# Reshaping a minibinder interface on a TetR-like protein

Our starting design was a helical minibinder of 81 residues. It lay with its third helix across a mostly helical face of the target, a TetR-like C-terminal domain-containing protein from Eubacterium ventriosum. All structures and outcomes here were computed, and none was confirmed by experiment.

The target sequence: MENIRTLSYAYINFYIEHPTYYSFMYRNTYIKIEFTMEKKEENYPPYNVFREQYGRLAEEIGISFEESLTRLTRLWALLHGLTAFLISDNVQWNNEWQLCLEKEFN

The starting binder: MTKEEIKAKVKEIKAKLYAAFAIEDPEEKLKESKKALKELRKFLEENPSEELLKDMLETEKYVFIIALMEKEVEERKAANQ

In silico complex, binder last:
């Protein structure tokens, strides 16, 4: 779980520090993400790093392939959505966004 | 800059990053890897193009690898305390 926490903060902080990457990356048609626990070399390279680490976690704690995919997909959606809000000028935060993310690691 | 000059510069910076990944000392590896990644990120931000999309995707991957590298260095220091 600690590696997943580390990667999750690296994901969000990457785009907070460099919001031009967010605009460029998500406006292009070249990003291809397939939500799978299978290794696919043509998949989005950052997703493949997360998948590998989540796969190791799934083996360590004994959860199924299907459950690990469900959990990873939820985590990825949360990271993407939090990032979109954090870099948006029309979203107001009234709490620490890290609290939302930390609940996923308990 | 021309397309050729941009590609050559990216290749030069990536060579520094790969050399940093080959360093044996974990703390030196982390330091040099962060330095090379910062240079690559700055160059790509100043020169956005669709031709560099693969390099931009790889930049995020490198951020993740270095984040795990940093965690391992911090754990080693804590274990030695």
């Amino acid at each position: 779980m600690e590696n997943i926490r580390t990667l999750s903060y690296a994901y969000i902080n990457f785009y907070i520090e460099h919001p031009t990457y967010y605009s460029f990356m998500y406006r292009n048609t070249y990003i291809k993400i397939e939500f799978t626990m299978e290794k696919k070399e043509e998949n989005y390279p950052p997703y493949n790093v997360f998948r590998e680490q989540y796969g190791r976690l799934a083996e360590e704690i004994g959860i199924s392939f299907e459950e690990s995919l469900t959990r990873l997909t939820r985590l990825w959606a949360l990271l993407h959505g939090l990032t979109a809000f954090l870099i948006s000028d029309n979203v107001q935060w009234n709490n620490e966004w890290q609290l939302c993310l930390e609940k996923e690691f308990n | 800059m021309t397309k050729e000059e941009i590609k050559a510069k990216v290749k030069e910076i990536k060579a520094k990053l790969y050399a940093a990944f080959a360093i044996e000392d974990p703390e030196e590896k982390l330091k040099e890897s962060k330095k090379a990644l910062k240079e690559l990120r700055k160059f790509l931000e100043e020169n956005p193009s669709e031709e560099l999309l693969k390099d931009m995707l790889e930049t995020e991957k490198y951020v993740f690898i270095i984040a795990l590298m940093e965690k391992e260095v911090e754990e080693r220091k804590a274990a030695n305390q």

Along that third helix, the binder's F64 sat in a pocket formed by target L7, A10, Y11, P46, V49 and F50. A turn away, binder E60 hydrogen-bonded to target Y15 and Y44. From the second helix, binder R41 and E45 reached target H18, while P48, in the connecting loop, rested against target F24.

## 1. F64L

We begin with F64L, whose predicted binding was far stronger than that of the starting design. Leucine touched the same pocket residues as phenylalanine, so the contacts alone did not explain the gain. Perhaps its smaller, branched side chain fitted more comfortably. This mutant became the current lead.

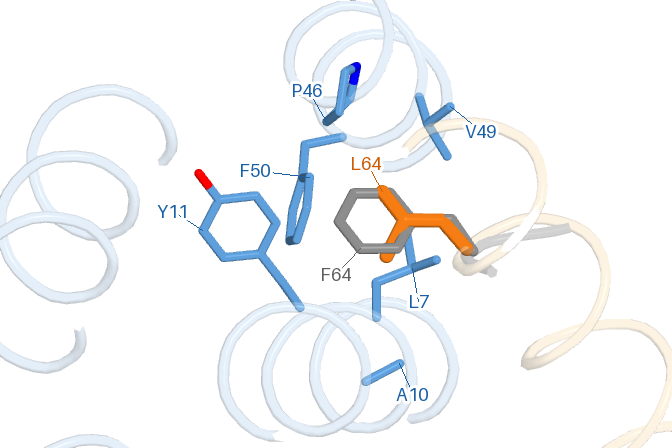
F64L amid target L7, Y11, V49 and F50, with the old side chain gray, the new one orange and target residues blue. Dashes in these pictures mark polar contacts in a single prediction; some don't hold up in repeat predictions, and the text doesn't count them.

## 2. L64M

What L64M did to modelled binding was reduce it sharply. Methionine kept target L7, P46, V49 and F50 but lost A10 and Y11, suggesting that an unbranched chain left one wall of the pocket uncovered. Leucine stayed.

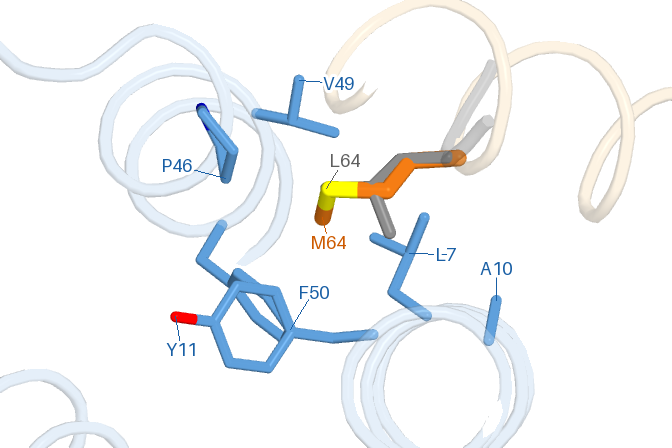
L64M with target L7, A10, Y11 and F50.

## 3. L64W

L64W, applied to the current lead, yielded a much looser predicted binder. No reliable pose emerged, so we had no new contacts to read. Tryptophan may simply have been too bulky for the pocket.

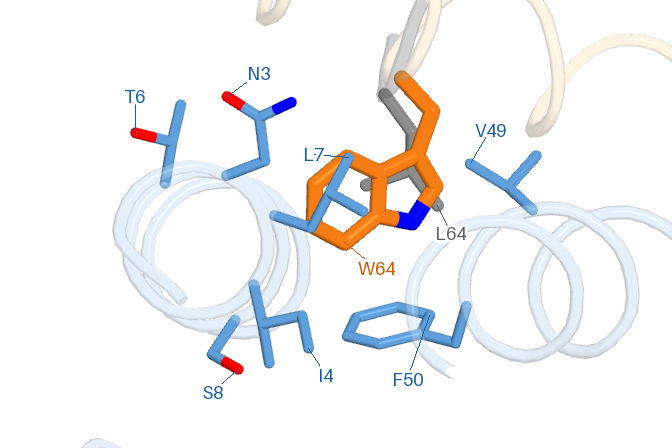
L64W laid onto the earlier design's pose, near target L7, V49 and F50.

## 4. I13L+P48I

The sequence containing I13L+P48I was predicted to bind more tightly. Position 13, in the binder's first helix, made no lasting target contact before or after. In the loop, isoleucine kept proline's contact with target F24 and added T20. That wider packing was a plausible cause, although neither replacement was tested alone. Both were carried forward.

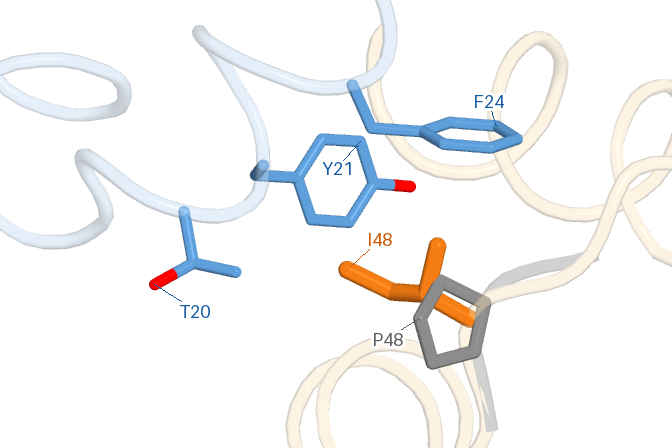
P48I beside target T20, Y21 and F24.

## 5. I65L

For the binder carrying I65L, the computed association was on par with the current lead. This third-helix position went from no stable contact to touching target V49, without evident benefit, so isoleucine remained.

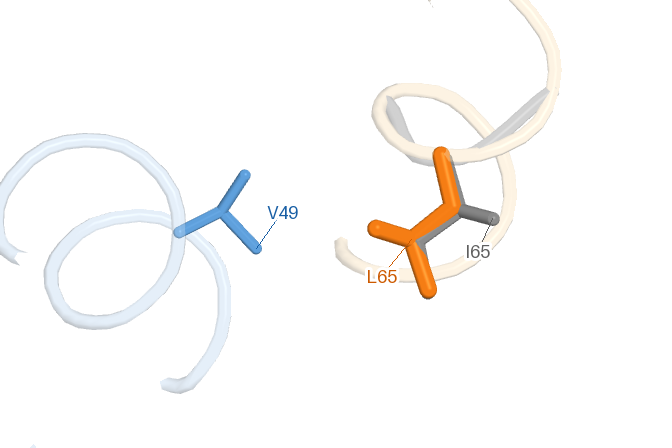
I65L next to target V49.

## 6. E60Y

Next came E60Y, and its predicted binding was far weaker than the current lead's. Glutamate had hydrogen-bonded to target Y15 and Y44. Tyrosine bonded instead to the backbone of target Y11 and lost touch with Y21 and Y44, apparently a poor exchange.

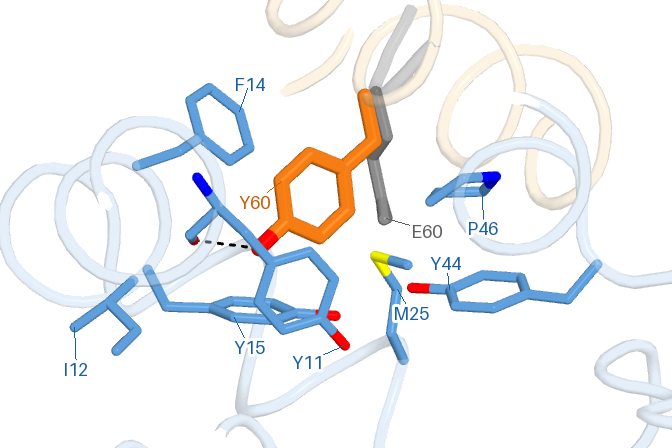
E60Y among target Y11, F14, Y15 and Y44.

## 7. E45Y+E60L

The effect of E45Y+E60L was to cut expected binding severely. Binder position 45 gave up its hydrogen bond to target H18 and merely grazed Y21. Leucine at 60 lay against target Y11, F14, Y15 and P46, without glutamate's hydrogen bonds or its contacts with Y21 and Y44. Either replacement could have been responsible.

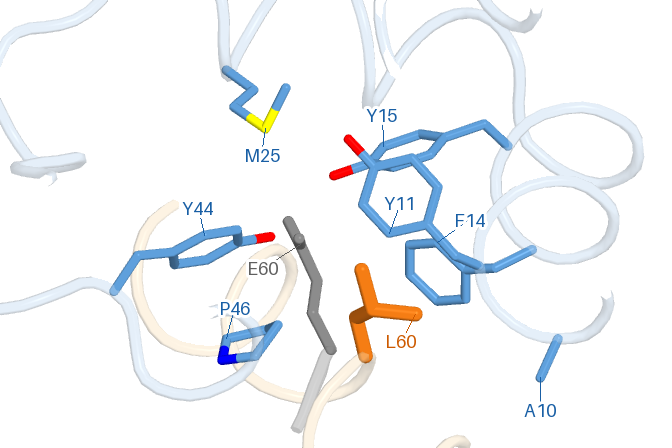
E60L with target Y11, F14, Y15 and Y44.

## 8. K61R

Making K61R yielded a binder predicted to be equivalent to the current lead. From the third helix, both long, positive side chains leaned on target P45 and V49, as we might expect of a conservative exchange. Lysine was kept.

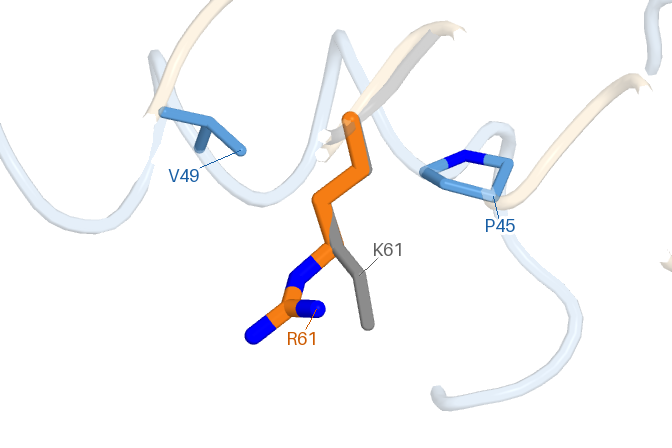
K61R alongside target P45 and V49.

## 9. S49Y

The sequence containing S49Y bound far more loosely in the prediction. Like serine, tyrosine only brushed target F24, but binder I48 lost target T20, and binder E60 lost its packing against target Y15. The large ring may have disturbed how the binder's loop sat.

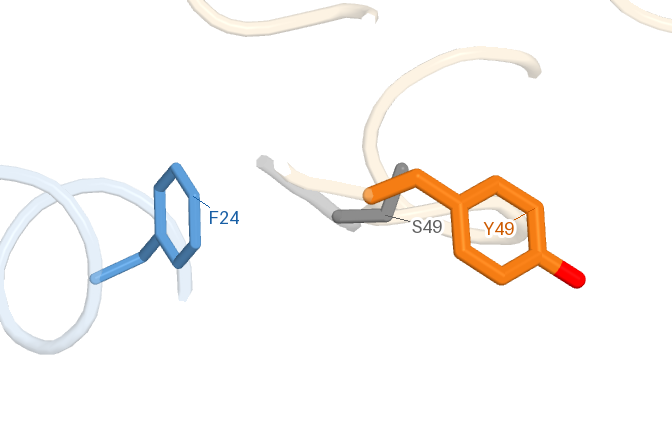
S49Y near target F24.

## 10. L53Y+E60Y

With L53Y+E60Y, the modelled association was strongly disfavored relative to the current lead. Binder position 53, in the third helix, traded target M25 for F24 while keeping Y30. Tyrosine at 60 again lacked the hydrogen bonds to target Y15 and Y44. Since E60Y alone had been very costly, we learned little about L53Y.

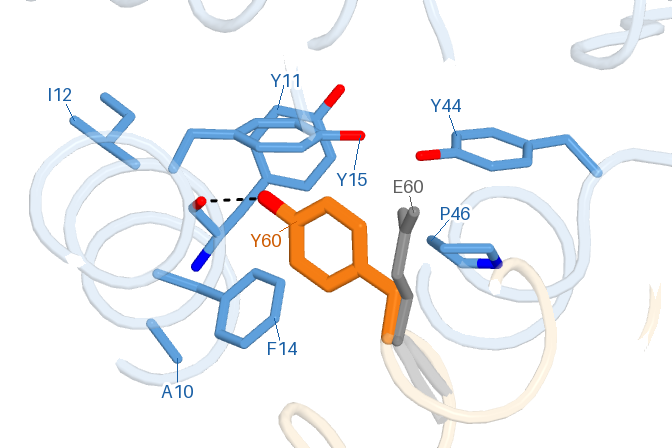
E60Y in the double mutant, with target Y11, Y15 and Y44.

## 11. L64F

Here the mutant was L64F, and its computed binding was much weaker than the current lead's. The restored phenylalanine met the same pocket residues, but binder E60 lost target Y21, and binder K61 lost target P45 and V49. Possibly the ring nudged the helix out of place.

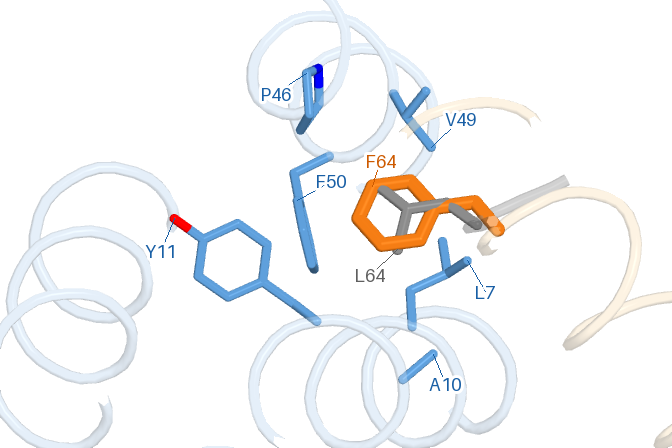
L64F surrounded by target L7, Y11, P46 and V49.

## 12. R41V

What R41V did to predicted binding was improve it. Valine covered target F14 and H18, as arginine had, and binder E45 gained packing against that histidine. A compact nonpolar group may have served these rings without the cost of ordering a long, charged chain. This mutant became the current lead.

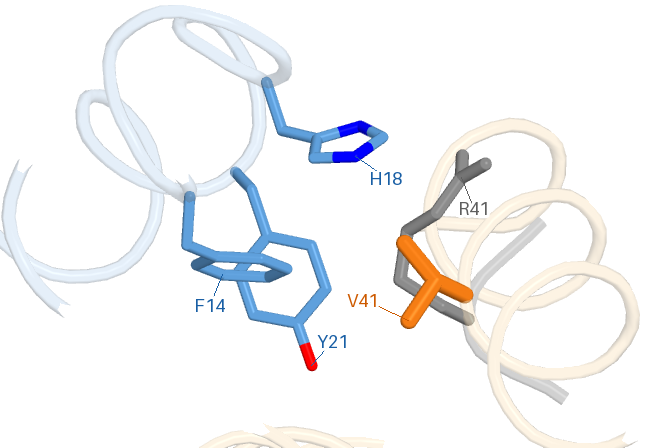
R41V facing target F14, H18 and Y21.

## 13. L57M+E60Q

L57M+E60Q yielded a looser binder in the calculation. Methionine at third-helix position 57 added target Y30 and I31 to leucine's contacts. Glutamine at 60 kept the hydrogen bond to target Y15 but lost Y44 altogether. That loss may have outweighed the extra packing, though the two effects were not separated.

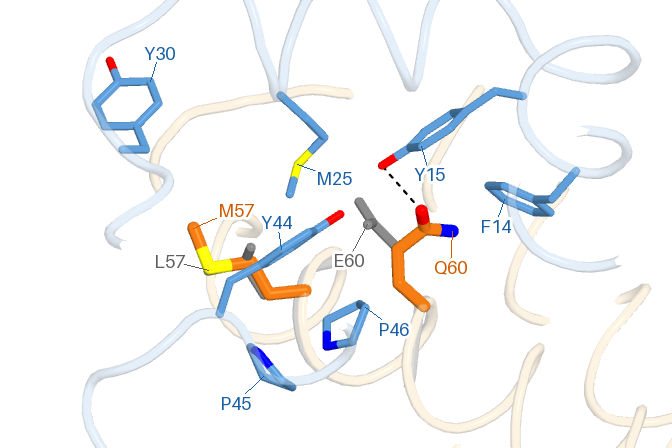
L57M+E60Q with target Y15, M25, Y30 and Y44.

## 14. E50G

The sequence containing E50G was predicted to bind about as tightly as the current lead. At the start of the third helix, glutamate had touched and hydrogen-bonded to target Y30, whereas glycine only skimmed target F24. The bond therefore seemed dispensable, but the replacement was not adopted.

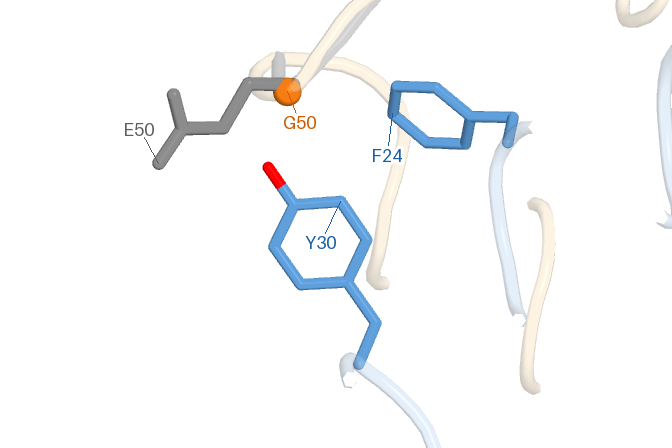
E50G near target F24 and Y30.

## 15. L64F

For the binder carrying L64F, now alongside V41, the predicted association was disfavored relative to the current lead. The penalty was clear, though milder than before. The contacts were unchanged and offered no explanation.

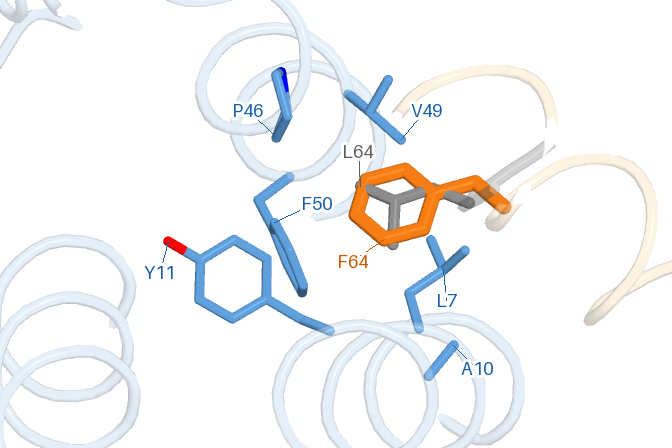
L64F amid target A10, Y11, V49 and F50.

## 16. E60I+L68V

We turn to E60I+L68V, whose expected binding was on par with the current lead. Isoleucine lost glutamate's hydrogen bonds, yet stayed against target Y15, Y21, Y44 and P46 and added Y11 and F14. Farther along the helix, valine at 68 kept target N3 and L7 but lost T6. Broader packing at 60 may have compensated for the missing bonds, although the pairing left that uncertain. Neither replacement was kept.

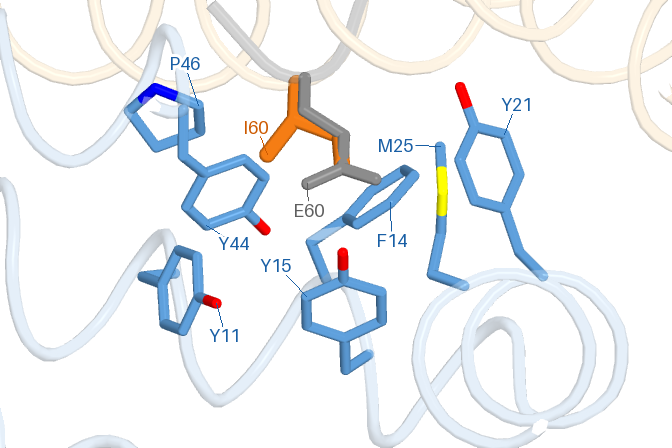
E60I among target F14, Y15, Y21 and Y44.

## 17. E60K

The effect of E60K on computed binding was a steep reduction. Like tyrosine, lysine bonded to the backbone of target Y11, gave up the hydrogen bonds to Y15 and Y44, and lost contact with Y21 and Y44. The resemblance suggested that more than charge reversal was at work.

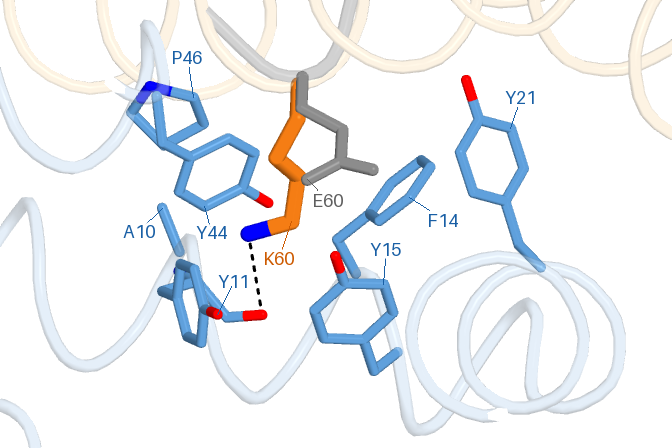
E60K with target Y11, Y15, Y21 and Y44.

## What this target wants from a binder

The best design overall was mutant 12, carrying I13L+R41V+P48I+F64L. It had a confidently modelled interface and was predicted to bind far better than the start.

Its sequence: MTKEEIKAKVKELKAKLYAAFAIEDPEEKLKESKKALKELVKFLEENISEELLKDMLETEKYVLIIALMEKEVEERKAANQ

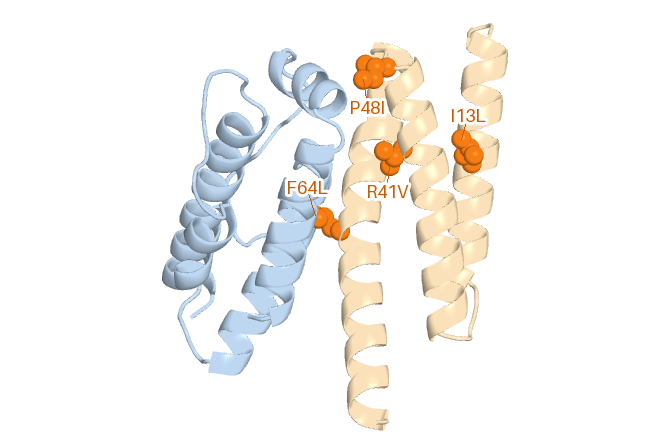
The final complex, with the target pale blue, the binder pale orange and side chains that differ from the start as orange spheres.

So what should we take away? The predictions favored an interface carried by the binder's third helix, especially positions 60 and 64. At 64, they favored leucine in the hydrophobic pocket over methionine, phenylalanine or tryptophan. At 60, they favored glutamate bridging target Y15 and Y44, with isoleucine tolerated alongside L68V. Every replacement there that lost target Y44 belonged to a weaker predicted binder.

Toward the edge, the predictions favored valine at binder position 41, against target F14 and H18, and isoleucine at 48, against target T20 and F24, though the latter was tested only with I13L. The replacements at binder positions 50, 61 and 65 mattered little. The predictions argued against aromatic rings at 64, tyrosine or lysine at 60, and tyrosine at loop position 49.